The target was Ricin B lectin from Pseudonocardiaceae.

Target sequence: MITYYSAYDNDPPGSRAIAHPNARHSQAGGTGTYADPLTLASDPREIAVGTLVYVPTVQKYFVMEDDCESCIAEWGDGRVPHLDLFMPNGNDSSVTACQHQLTPEGRVTVELNPPPGRTVSSTPLYSGGRCFSG

Starting minibinder sequence: QREFTIKKAVPQPIPDDRILVRLELEDENGDLWVAKLVYDPDGRIVSARMYDFSGSGAAYEVEVEVDGDRVRVLRMRRVEPLR

All structures and changes in binding described here were predicted by computer, and none was measured.

The first mutant was P81Q+R83W. The binder's P81 had rested against target E69 and S70. In the same loop, R83 had formed salt bridges with target D66 and D84, lain against Y5, and hydrogen-bonded to N10, D67, E69 and S70. This variant was predicted to leave the binder far less able to bind. It could not be placed reliably on the target, plausibly because a bulky, neutral tryptophan cannot pair with acidic residues, although losing the rigid proline may also have mattered. The starting sequence remained the working design.

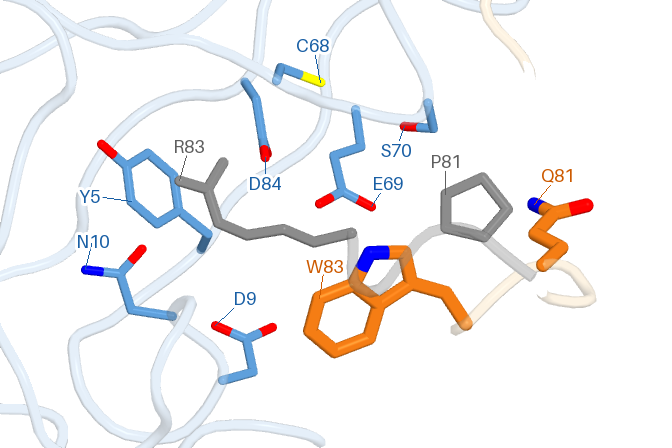
P81Q+R83W overlaid on the earlier pose near target Y5, N10, E69 and D84, with old side chains gray, new ones orange and target residues blue. The close-ups each come from a single predicted structure, whose polar contacts are dashed; the discussion ignores those that don't recur across predictions.

In R22A+F53N, the binder gave up a strand arginine that had touched target A19 and paired with D67, and a loop phenylalanine that had lain against target P44 and I72, its backbone bonded to R45. The pair weakened predicted affinity and was dropped. A22 made no lasting contact, and N53 only grazed target R45 and I72. Binder Y51 gained contact with target D67, apparently too little to replace the lost charge pair and aromatic surface.

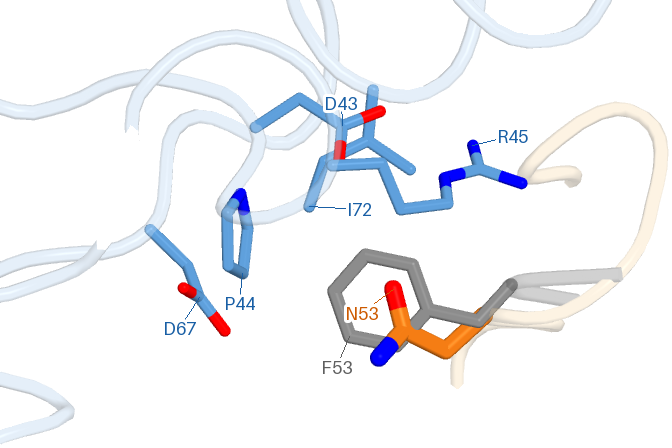
F53N with target P44, R45, D67 and I72.

L20F+R83K changed a strand leucine that had only brushed target D11, P12 and A17, along with the terminal arginine bridging target D66 and D84. The takeaway was that modelled binding held about steady, and neither change was kept. F20 settled against target P12 and A17, while K83 stayed on target Y5 but paired with D9 instead. Keeping a positive charge may have sufficed, or gains elsewhere, including a salt bridge from binder K36 to target E69, may have masked a loss.

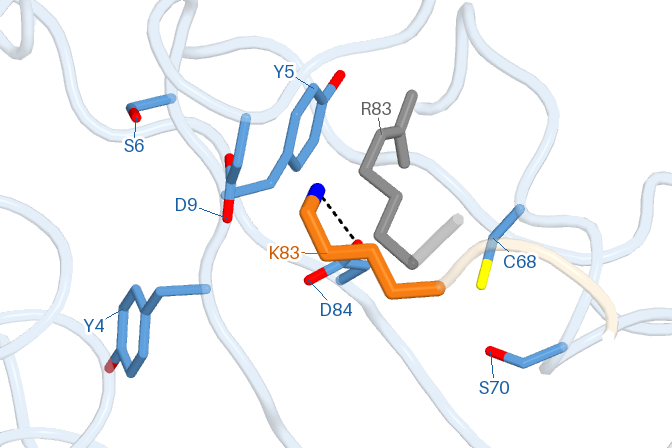
R83K with target Y5, D9, S70 and D84.

D16N+F53Y altered two binder loops. D16 had no persistent partner, whereas F53 lay against target P44 and I72. With these changes, the binder was expected to bind more readily, and both entered the working design. Y53 preserved the ring's packing and added contact and a hydrogen bond with target D67, while the backbone bond to target R45 now came from binder S54. Since N16 remained unengaged, the new hydroxyl was the likelier explanation, though it was not tested alone.

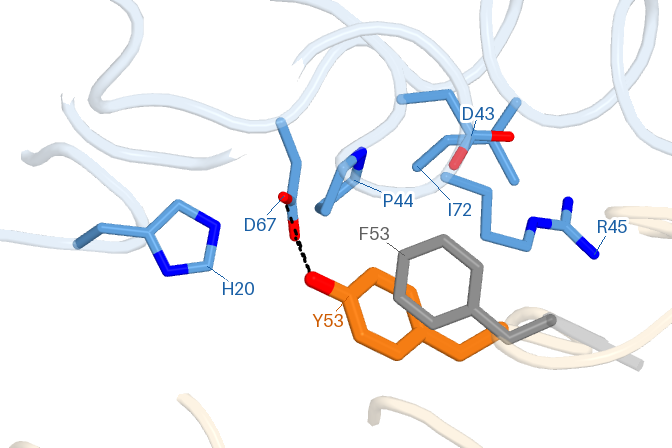
F53Y with target P44, R45, D67 and I72.

Next came K36N+Y53F. On a binder strand, K36 had held target D11 through a salt bridge and a hydrogen bond to its backbone, and Y53 had bonded to target D67. The variant was computed to be much less able to bind and was set aside. No dependable bound arrangement emerged. Because the starting design had tolerated phenylalanine at 53, suspicion fell mainly on the short, uncharged asparagine, perhaps compounded by loss of the hydroxyl.

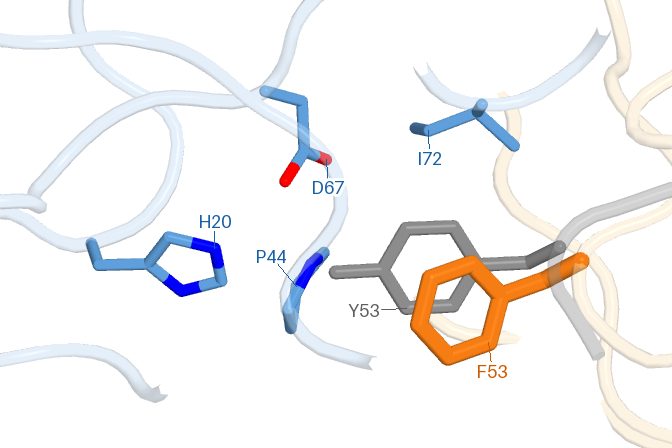
Y53F overlaid on the earlier pose beside target P44, D67 and I72.

I14V+S56T trimmed a strand residue that sat against target P12 and S15, and enlarged a loop residue that skimmed target I72, A73, G76 and D77. The combination improved predicted affinity and was carried forward. Both new side chains kept their predecessors' contacts. Binder P15 regained a contact with target S15, while binder K36 lost its bonds to target D11, so the contacts did not readily explain the gain.

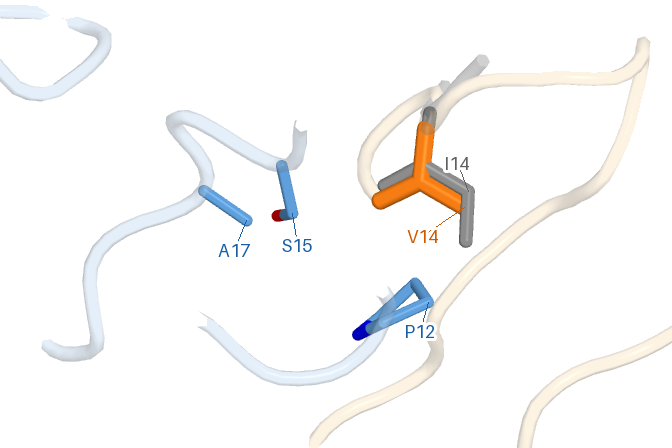
I14V with target P12, S15 and A17.

K36R+D69N replaced the binder's lysine, now only loosely touching target D11 and E69, and a loop aspartate with no stable target contact. Here, computed binding stayed about level, leaving the working design unchanged. R36 hydrogen-bonded to the backbone of target D11, and N69 found no partner. Arginine seemed to fit, but its bond brought no evident advantage.

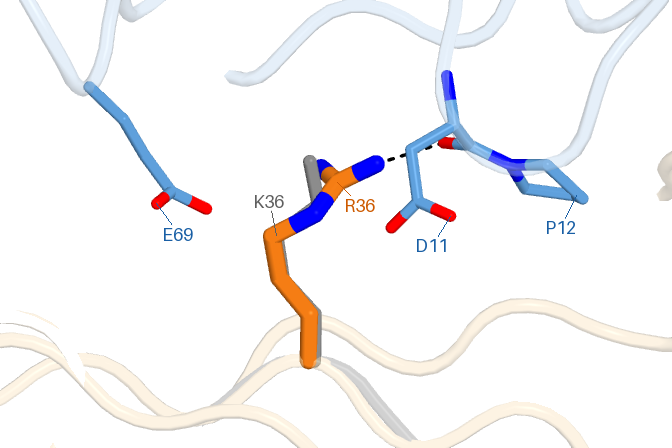
K36R with target D11, P12 and E69.

K36I+S54D changed the same lightly engaged lysine together with binder S54, whose backbone had bonded to target R45. So altered, the binder was predicted to bind far less readily, and the mutant was discarded. Its position on the target was too uncertain to assign contacts. Removing a positive charge and adding a negative one probably suited this largely acidic surface poorly, though the two effects could not be separated.

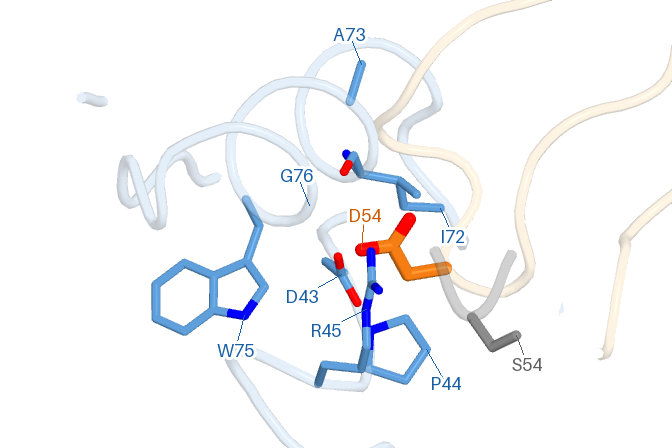
S54D overlaid on the earlier pose near target D43, P44, R45 and I72.

D17N+K36R neutralized a binder loop aspartate that had no regular partner and again replaced the lysine near target D11 and E69. The variant was expected to leave the binder about as able to bind as before, and it was not adopted. R36 again reached the backbone of target D11, while N17 stayed unengaged. Removing this negative charge apparently offered little.

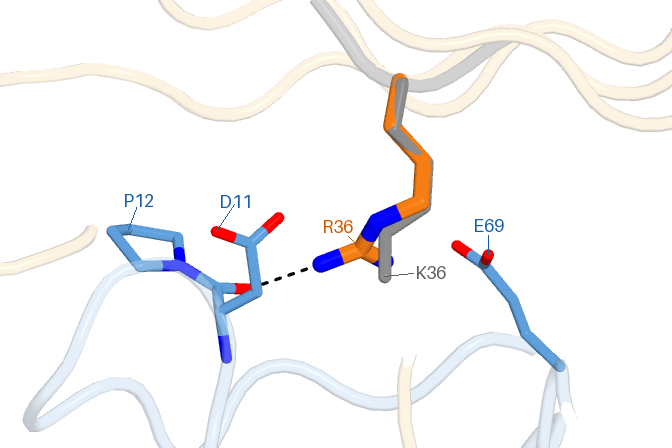
K36R beside target D11, P12 and E69.

In L23Y+K36R, the change at the lysine bordering target D11 and E69 came with one at a strand leucine that did not engage the target. The pair left predicted affinity essentially as it was, and the working design stood. Y23 gained no contact, R36 bonded to the backbone of target D11, and binder R83 lost its backbone bond to target E69. The larger ring presumably had no target surface to cover.

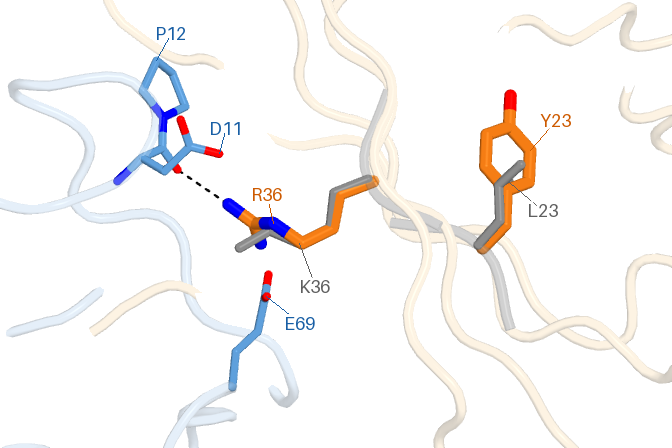
L23Y+K36R with target D11, P12 and E69.

Y53A+S54N changed neighbors in a binder loop. Y53 had touched target P44, D67 and I72 and hydrogen-bonded to D67, while the S54 backbone had held target R45. The upshot was that modelled binding deteriorated, so both were rejected. A53 offered only a backbone bond to target R45, which N54 scarcely reached. Although binder K36 recovered its salt bridge with target D11, the result echoed the mutant containing F53N and suggested that this site needed an aromatic ring.

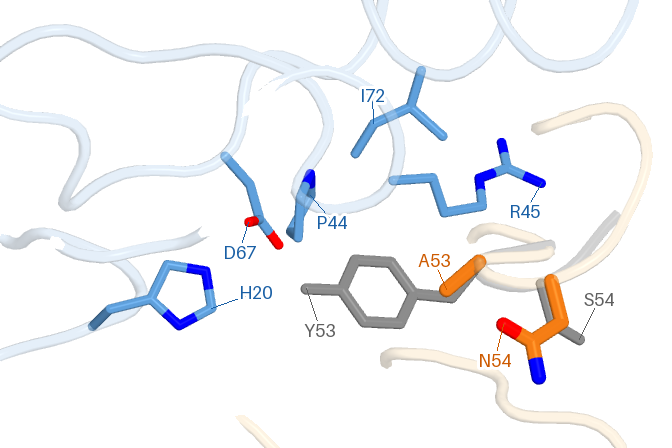
Y53A+S54N with target P44, R45, D67 and I72.

K36R+Y60F exchanged the lysine brushing target D11 and E69 and a strand tyrosine with no lasting target contact. The binder was computed to bind about as readily as before, so neither change was kept. R36 bonded to the backbone of target D11, and F60 remained unengaged, suggesting that the missing hydroxyl mattered little.

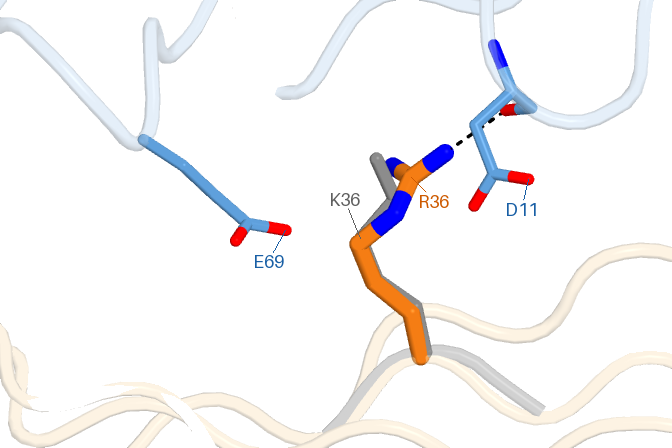
K36R with target D11 and E69.

V10L+K36R enlarged two strand residues, a valine just within reach of target P21 and the lysine skirting target D11 and E69. The variant was predicted to be about equally able to bind, and neither change was retained. L10 sat more firmly against target P21 and R36 bonded to the backbone of target D11, but binder R83 lost its backbone bond to target E69. These small shifts may have cancelled out.

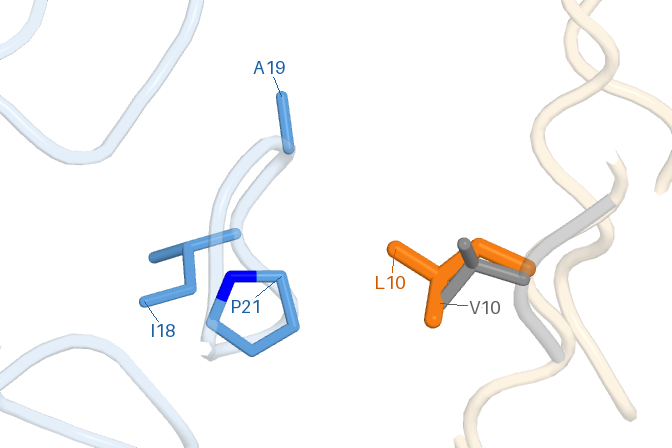
V10L with target I18, A19 and P21.

V10A+Q12P lay within the binder's first strand. V10 had grazed target P21, and Q12 had rested on target A17 and hydrogen-bonded to the backbone of I18. The pair greatly weakened modelled affinity and was not kept. Neither new residue held a contact, and binder V14 and P15 lost contacts with target P12, G14 and S15. Proline lacks both glutamine's side-chain amide and a backbone NH, so it may have broken the bond and distorted the strand, with the smaller alanine possibly adding to the loss.

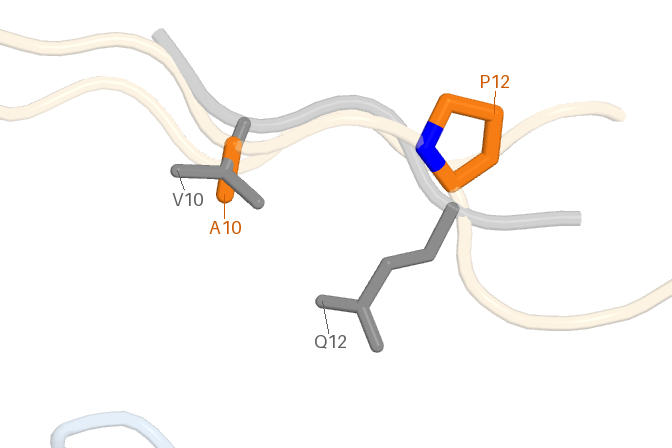
V10A+Q12P with the old binder overlaid on the new pose and no target residue near enough to draw.

K36R+M76R placed arginines on two binder strands, replacing the lysine at the edge of target D11 and E69 and a methionine without a lasting target contact. Predicted binding improved, and both joined the working design. R36 now formed a salt bridge with target D11 as well as the backbone bond, and binder Y51 gained packing against target D67. R76 had no steady partner, yet the other K36R mutants had all been neutral, which suggested that it contributed indirectly, perhaps through longer-range attraction to the acidic target.

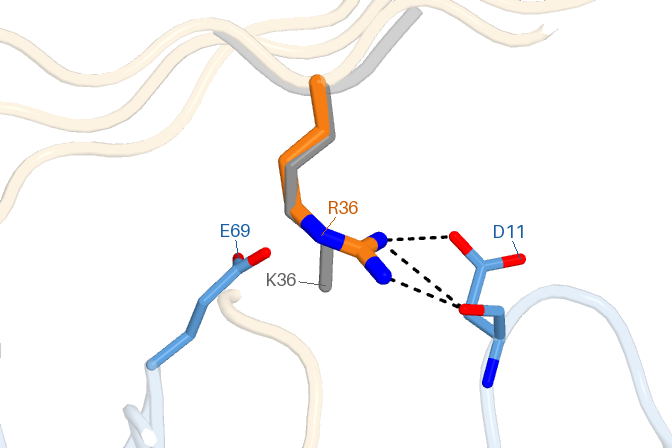
K36R beside target D11 and E69.

Y51L+R83E replaced a strand tyrosine that had bonded to target D67 and lain against D67, E69 and I72, and the terminal arginine that had paired with target D66 and D84. The binder was then expected to bind far less readily, and the mutant was dropped. Neither L51 nor E83 maintained a contact. The target's aspartates probably repelled the glutamate, while leucine lacked tyrosine's ring and hydroxyl, so either change could have contributed.

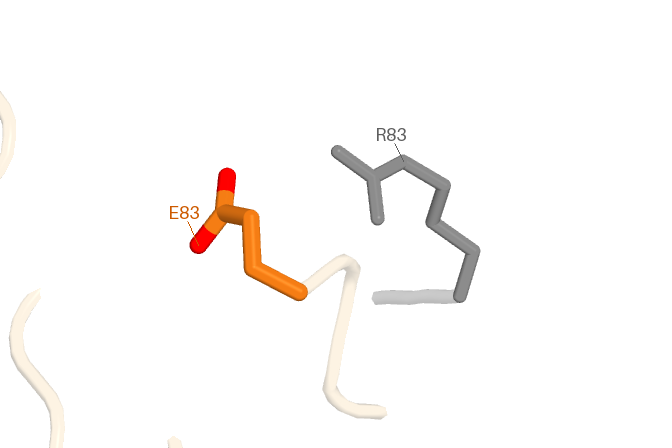
R83E with the old binder overlaid on the new pose and no target residue near enough to draw.

The best design overall carried I14V+D16N+K36R+F53Y+S56T+M76R. It was predicted to bind far better than the starting sequence, with a confidently modelled interface.

Final sequence: QREFTIKKAVPQPVPNDRILVRLELEDENGDLWVARLVYDPDGRIVSARMYDYSGTGAAYEVEVEVDGDRVRVLRRRRVEPLR

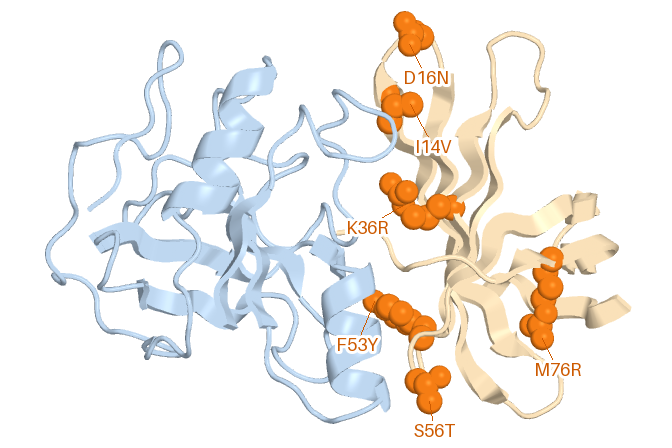
The final complex, with the target pale blue, the binder pale orange and side chains differing from the start as orange spheres.

The predictions favored positive side chains facing the target's acidic residues: binder R22 at D67, R36 at D11, R49 at E69, and R83 at D66 and D84, with lysine also tolerated at 36 and 83. They favored tyrosines at binder 51 and 53, covering target I72 and bonding to D67. Binder Q12, V14 and P15 supplied a hydrogen bond and compact packing along the target loop from P12 to I18, while binder P81 and L82 rested around target E69. Although changes were always tested in pairs, the predictions argued against removing positive charge at binder 22, 36 or 83, losing either aromatic ring, introducing acids at 54 or 83, and placing proline at 12.